# Minibinder substitutions against 3-hydroxyanthranilate 3,4-dioxygenase

Target, 3-hydroxyanthranilate 3,4-dioxygenase from Araneoidea: MIKLEGIYQSSTKQFWGQIYVLGKGVHKPDADVPETFLWQIEGESAIKVNEKNYELLQNQTMLIPAGERYLLQADHKSRILSVVMNPV

Starting binder: QLFPDETDREIIRERRKELREFLEDLLNFLEEFGNSAVTKALRALIKFMDKPDVYDEEYMDRAEKYFERFKERNPGAAGLLQLLLFFFRRLLKR

Predicted starting complex, target first:
């Protein structure tokens, strides 16, 4: 599992944008994550949200409410844009 | 601040500038993969985003109409259009 390319952190800290490049592996963010928008740019991923499993096919999106835990898993190269909105 | 005034408009302009910089970085990244439909849609939506000084309910309704039409004509750009709608509702609308 690899966590890689950040695109942008806004200068006012209003939001963060990152692209995760996953090979075979798992990514799990820490607790207390603000509302997160996920966009599967390339490849596909399995995502688990609160014990339910979903697929995130290419170009699909998912909105994870603030405080909800999720886990991303990929078997092949996968690129996912994550945009987190900071509450301020 | 309950009122849209010059201070609120400056805050929105700063947020819009940061968002534009983010979208331009994303556009440059996506051009690396050769997806011209997505990049054309992103450029059009950036221009659409830059027009108003205030993102009120009426403007948001017009934006949603444009997004739905783009989705119908460009299903490969659906993710991008959802991202821009997410930004409009969380970052620019106040």

All structures and effects on binding described here were computationally predicted, not measured.

## The hydrophobic centre and its flanks

In step 1, the binder variant p.Phe86Arg was predicted to associate with the target less readily than the starting design. Phe86, in helix 4, had rested against target Glu35, Phe37, Leu63, Val83 and Met85, whereas the variant could not be placed reliably. Despite the nearby glutamate, this patch is mostly nonpolar and probably suited a ring better than a flexible, charged chain.

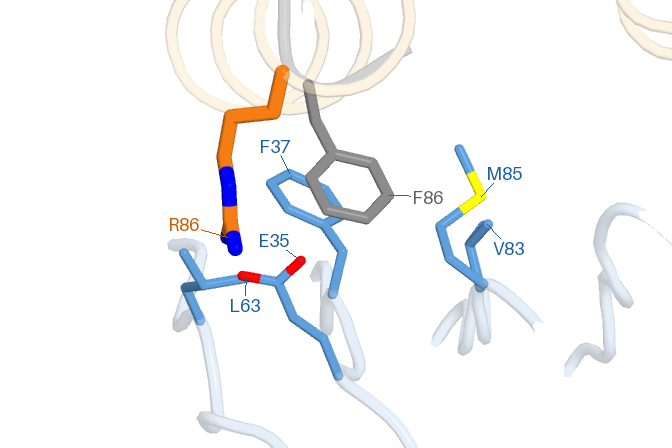
p.Phe86Arg overlaid on the earlier pose near target Glu35, Phe37, Leu63, Val83 and Met85, with the old side chain gray, the new one orange and target residues blue. Throughout, dashed lines are the polar contacts of just the one model drawn; the discussion ignores those that don't recur across predictions.

In step 2, p.Phe22Gln left the design a much weaker predicted binder. Phe22, in helix 1, had covered target Ile7, Tyr8, Phe15, Gly17, Leu81 and Val83. No dependable binding mode emerged with glutamine, whose polar amide presumably could not replace a broad ring on this hydrophobic surface.

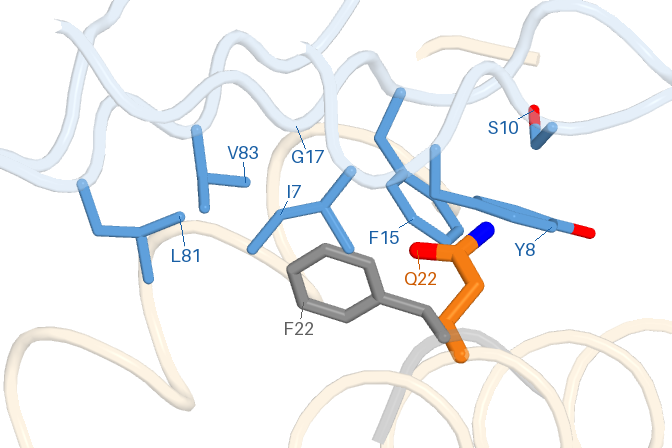
p.Phe22Gln overlaid on the earlier pose near target Ile7, Tyr8, Phe15, Leu81 and Val83.

When p.Leu30Tyr was modelled in step 3, the complex was strongly destabilized. Leu30, in helix 1, had only grazed target Trp39 and Ile41, and the variant's placement was uncertain. So light a contact did not explain the large loss, although a hydroxyl may have been poorly accommodated beside these nonpolar residues.

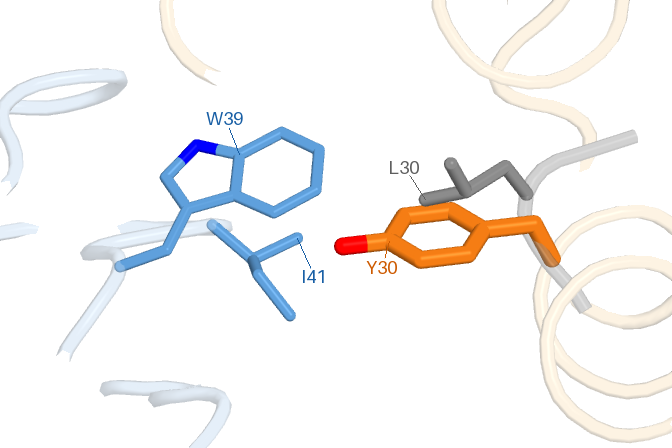
p.Leu30Tyr with target Trp39 and Ile41.

Versus the starting design, the p.Arg15Ala variant of step 4 was probably a far weaker binder. Arg15, in helix 1, had made only marginal contact with target Gln14, yet alanine gave no reliable pose. The contacts did not account for this result.

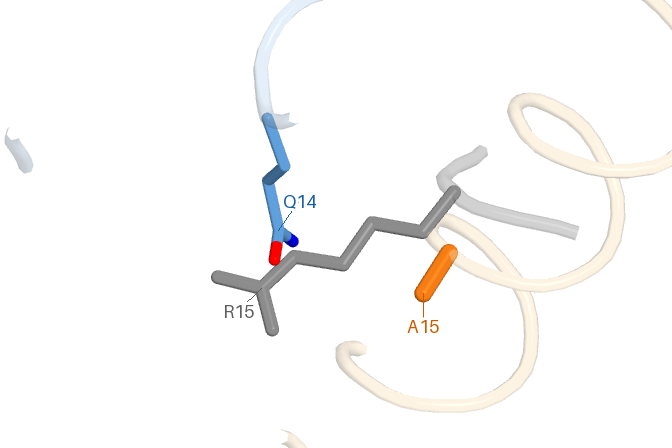
p.Arg15Ala with target Gln14.

## Aromatic positions in helices 1 and 4

The p.Phe29Tyr variant of step 5 was predicted to associate more readily than the starting design and became the best design so far. Phe29, in helix 1, had lain against target Ile19 and Arg79. Tyrosine retained Ile19, reached target Gly6 and hydrogen-bonded to target Glu5 and Arg79. Its hydroxyl apparently used the charged groups bordering the site while its ring preserved the packing. Elsewhere, binder Phe22 lost target Ile7, and binder Gly79 lost a backbone hydrogen bond to target Asn59.

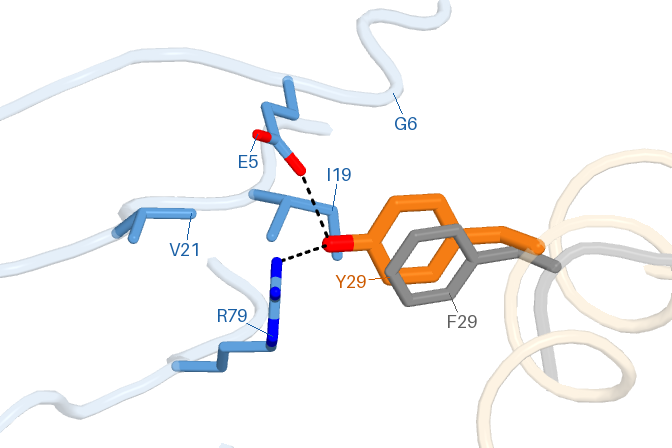
p.Phe29Tyr with target Glu5, Gly6, Ile19 and Arg79.

In step 6, p.Phe86Trp left predicted binding about equal to that of the best design so far and was not retained. The indole kept target Phe37, Leu63, Val83 and Met85 and extended to Glu35, which Phe86 no longer reached in the Tyr29 design. Binder Leu30 gained target Trp39, while binder Gln82 stopped packing against target Thr61. The site evidently had room for a larger ring without rewarding size alone.

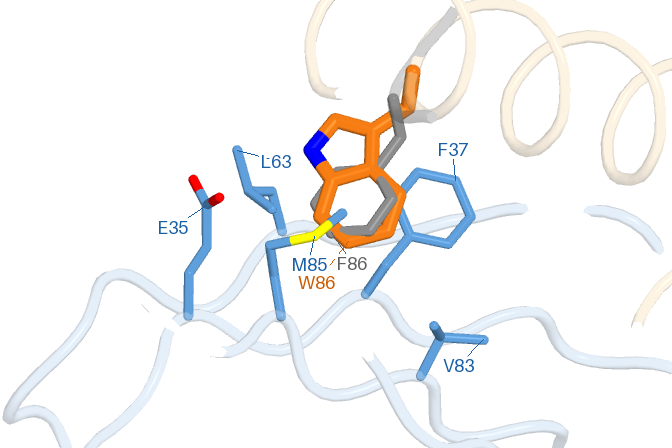
p.Phe86Trp with target Glu35, Phe37, Leu63, Val83 and Met85.

Modelling p.Phe22Ile in step 7 greatly destabilized the complex. Phe22 had been packed against target Tyr8, Phe15, Leu81 and Val83, and the isoleucine variant found no well-defined position. Together with the glutamine result, this suggested that hydrophobicity was insufficient and that the site needed the reach and flat face of an aromatic ring.

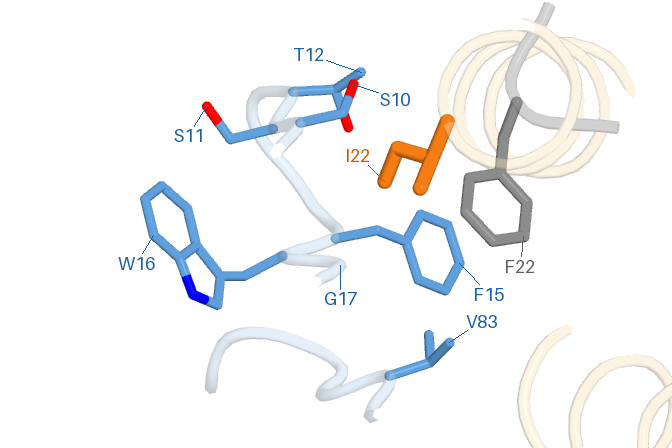
p.Phe22Ile with target Phe15, Trp16, Gly17 and Val83.

Against the best design so far, p.Gln82Met + p.Phe87Glu (step 8) was probably much the weaker binder. In helix 4, Gln82 had contacted target Phe37 and Thr61, and Phe87 had contacted target Phe15, Val83 and Met85. The variant's pose was unreliable. Burying a carboxylate against the latter, nonpolar group would be costly, but neither substitution was tested alone.

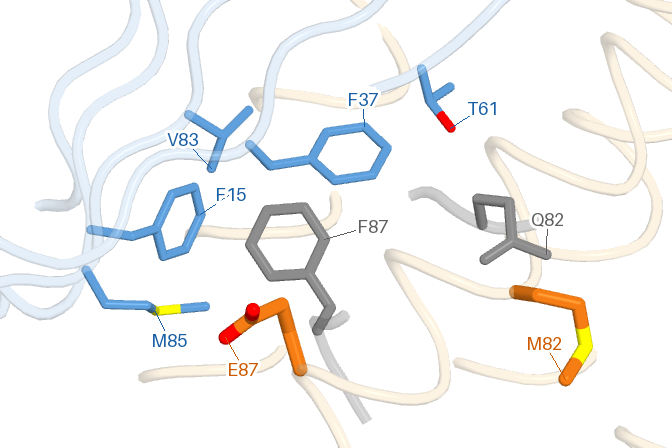
p.Gln82Met + p.Phe87Glu overlaid on the earlier pose near target Phe15, Phe37, Thr61, Val83 and Met85.

The p.Phe86His variant of step 9 was predicted to associate about as readily as the best design so far and was not carried forward. Histidine kept target Phe37, Leu63 and Met85 but lost Val83, while binder Glu18 and Leu30 gained target Phe15 and Trp39, respectively. Tolerance of histidine and tryptophan, unlike arginine, suggested that a ring mattered more here than its exact size.

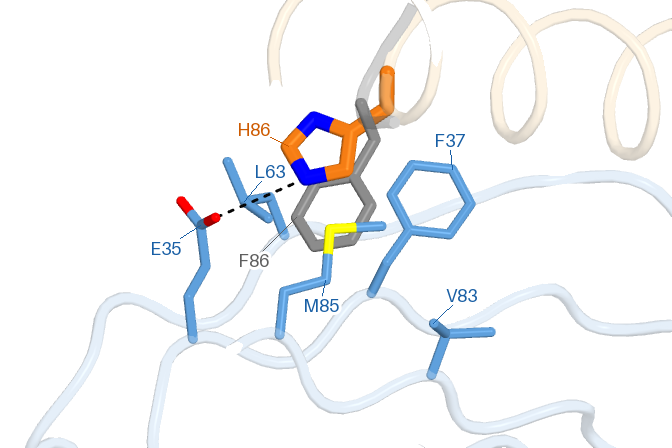
p.Phe86His with target Phe37, Leu63, Val83 and Met85.

In step 10, p.Tyr29Leu made the design a far weaker predicted binder. Leucine touched target Tyr8 and Ile19 but could not form the hydrogen bonds to target Glu5 and Arg79. Binder Arg15 also lost a hydrogen bond to target Gln14, and binder Phe22 lost target Leu81. Removing both ring and hydroxyl probably deprived helix 1 of an anchor.

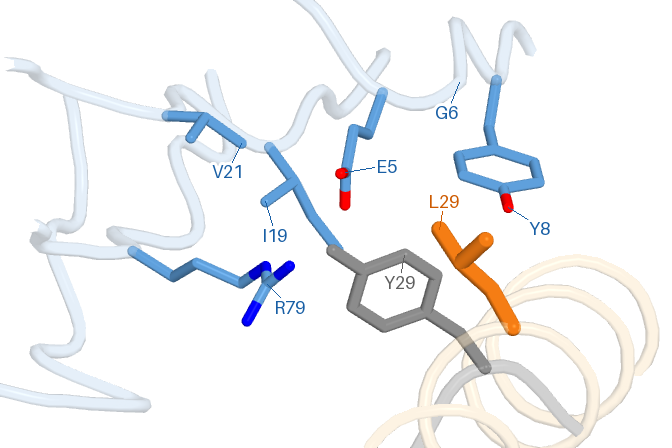
p.Tyr29Leu with target Glu5, Tyr8, Ile19 and Arg79.

## The end of helix 4 and the Trp39–Ile41 patch of the target

When p.Glu21Lys + p.Phe87Arg was modelled in step 11, the complex was markedly destabilized. Glu21, in helix 1, had brushed target Tyr8, whereas lysine made no persistent contact. Arg87 gave up the packing on target Phe15, Val83 and Met85 and formed a salt bridge with target Glu35. The pose shifted, and helix 1 lost contacts with target Thr12, Gln14 and Leu81. The ion pair probably could not repay the lost nonpolar packing, although Lys21 may also have contributed.

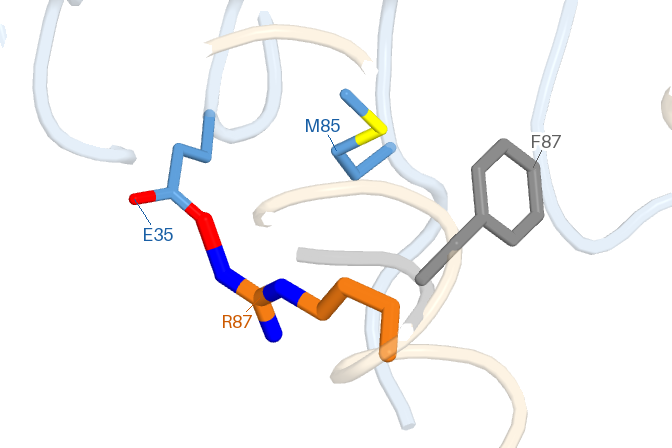
p.Phe87Arg with target Glu35 and Met85, the old binder overlaid on the new pose.

Compared with the best design so far, p.Leu30His (step 12) was probably the weaker binder. Leu30 had by then been packing against target Ile41, which histidine scarcely reached, and the hydrogen bond from binder Arg15 to target Gln14 disappeared. As with tyrosine, a ring bearing a polar group seemed ill suited to this patch.

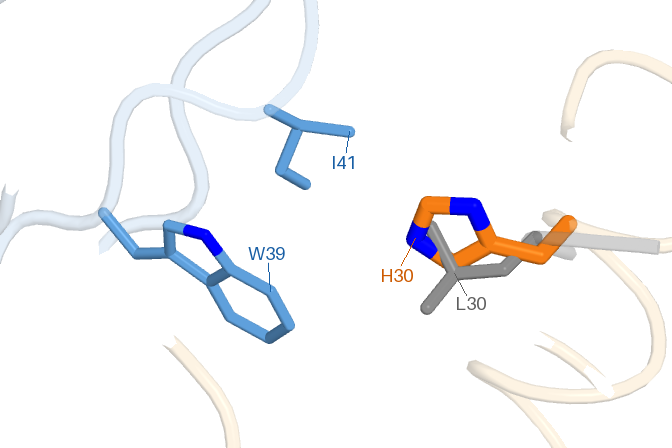
p.Leu30His with target Trp39 and Ile41.

The p.Arg90Gln variant of step 13 was predicted to associate less readily than the best design so far. Arg90, in helix 4, had packed against target Glu35 and Met85 and formed a salt bridge with Glu35. Glutamine kept only Met85. Although the binder gained backbone hydrogen bonds to target Asn59, losing the charge pair and some neighbouring helix 4 packing apparently mattered more.

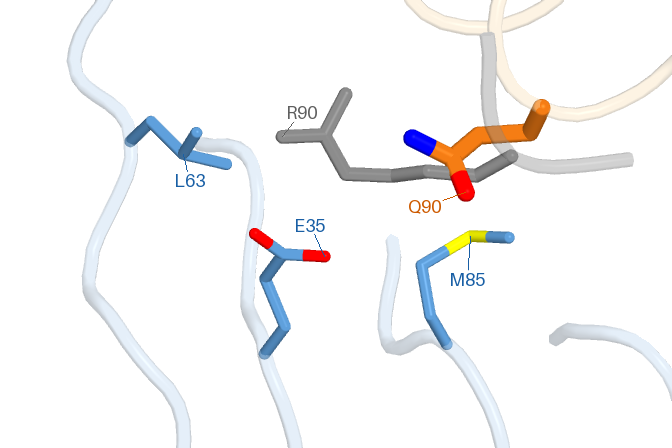
p.Arg90Gln with target Glu35, Leu63 and Met85.

In step 14, p.Leu30Tyr + p.Phe86Leu left predicted binding much weaker. Tyr30 still lay against target Ile41, but Leu86 retained only target Phe37, losing Leu63, Val83 and Met85. Binder Gln82 and Arg90 gained hydrogen bonds to target Thr61 and the backbone of target Asn86, respectively. Leucine appeared to underfill its site, but Tyr30 alone had already been strongly unfavorable, so the loss could not be assigned to Leu86.

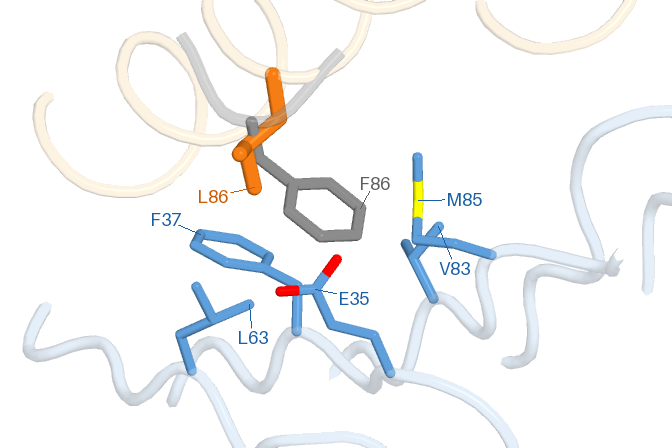
p.Phe86Leu with target Phe37, Leu63, Val83 and Met85.

## The middle of helix 4 and the end of helix 1

Modelling p.Phe86Trp + p.Phe87Met in step 15 stabilized the complex, and this variant became the best design so far. Trp86 again added target Glu35 to the phenylalanine's contacts, while Met87 kept target Phe15 and Val83 but not Met85. Binder Glu18, Leu30 and Gly79 gained target Phe15, Trp39 and Asn59, respectively, while binder Gln82 and Leu91 lost some packing. Because Trp86 alone had been neutral, the gain probably required Met87, by itself or in combination. A flexible, nonpolar chain may have fitted more easily beside the bulky indole.

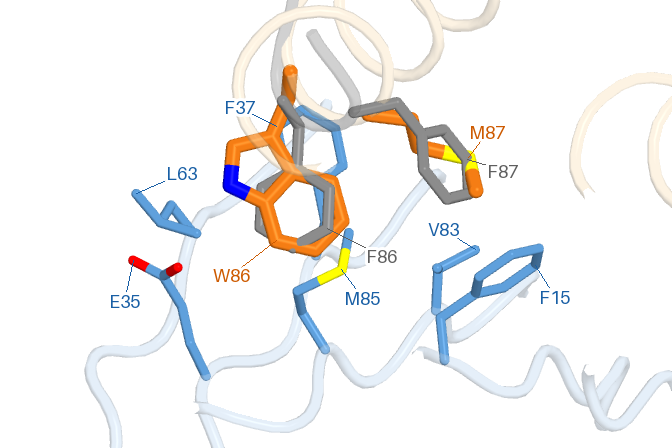
p.Phe86Trp + p.Phe87Met with target Phe15, Glu35, Phe37, Leu63, Val83 and Met85.

Versus this new best design, p.Phe33Asp + p.Glu68Phe (step 16) was probably the weaker binder. Asp33, in helix 1, replaced the ring's packing on target Arg79 with a salt bridge. Binder Tyr29 stopped packing against that arginine, and binder Pro75 lost a backbone hydrogen bond to target Asn59. Position 68, in helix 3, had no lasting target contact before or after. The charge pair may have been worth less than the packing, though an indirect effect of Phe68 could not be excluded.

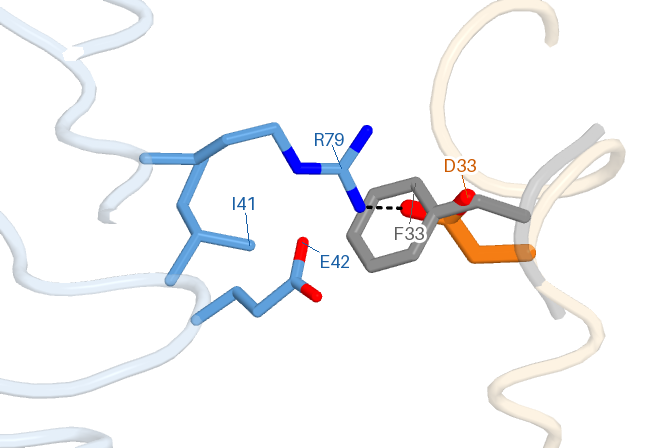
p.Phe33Asp with target Ile41, Glu42 and Arg79.

The p.Leu30Phe + p.Gln82Asn variant of step 17 was predicted to associate more readily than the best design so far and replaced it. Phe30 kept the leucine's contacts with target Trp39 and Ile41, presenting a larger surface without the polar groups of tyrosine or histidine. The shorter Asn82 preserved the glutamine's hydrogen bond to target Thr61 and added packing against Thr61 and Phe37. Binder Arg15 and Phe33 gained target Val88 and Glu42, respectively, while binder Phe22 lost target Leu81. Either substitution, or both, could have produced the improvement.

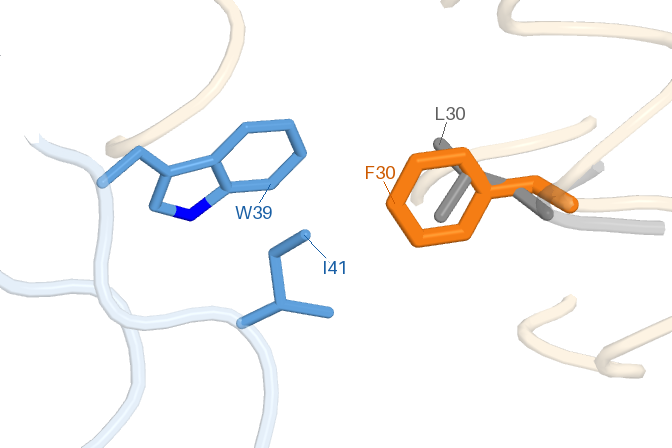
p.Leu30Phe with target Trp39 and Ile41.

## The interface as a whole

The best design overall carried p.Phe29Tyr + p.Leu30Phe + p.Gln82Asn + p.Phe86Trp + p.Phe87Met. It was predicted to bind far better than the starting design, with a confidently modelled interface.

Final binder: QLFPDETDREIIRERRKELREFLEDLLNYFEEFGNSAVTKALRALIKFMDKPDVYDEEYMDRAEKYFERFKERNPGAAGLLNLLLWMFRRLLKR

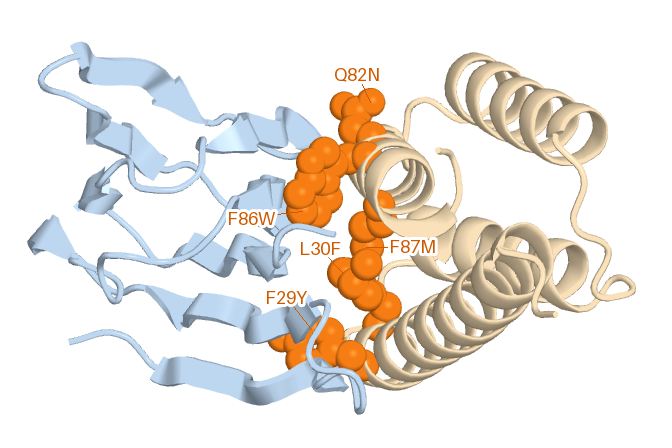
The final complex, with the target pale blue, the binder pale orange and side chains differing from the start shown as orange spheres.

The predictions favored nonpolar packing from helices 1 and 4 across the target's strands. Binder position 22 needed phenylalanine, among the residues tried, over target Tyr8, Phe15 and Val83. Position 86 accepted phenylalanine, histidine or tryptophan against target Phe37, Leu63 and Met85. Position 87 suited methionine beside Trp86, and position 30 suited leucine or phenylalanine against target Trp39 and Ile41.

Around this centre, the predictions favored binder Tyr29 hydrogen-bonded to target Glu5 and Arg79, binder Arg90 paired with target Glu35, and an amide at position 82 facing target Thr61. They also supported keeping binder Arg15, for unclear reasons, and tentatively Phe33. They argued against aliphatic replacements at 22 and 29, polar side chains at 22 and 30, arginine at 86 and, from paired substitutions only, charge at 87. No variant that exchanged aromatic packing for a salt bridge improved predicted binding.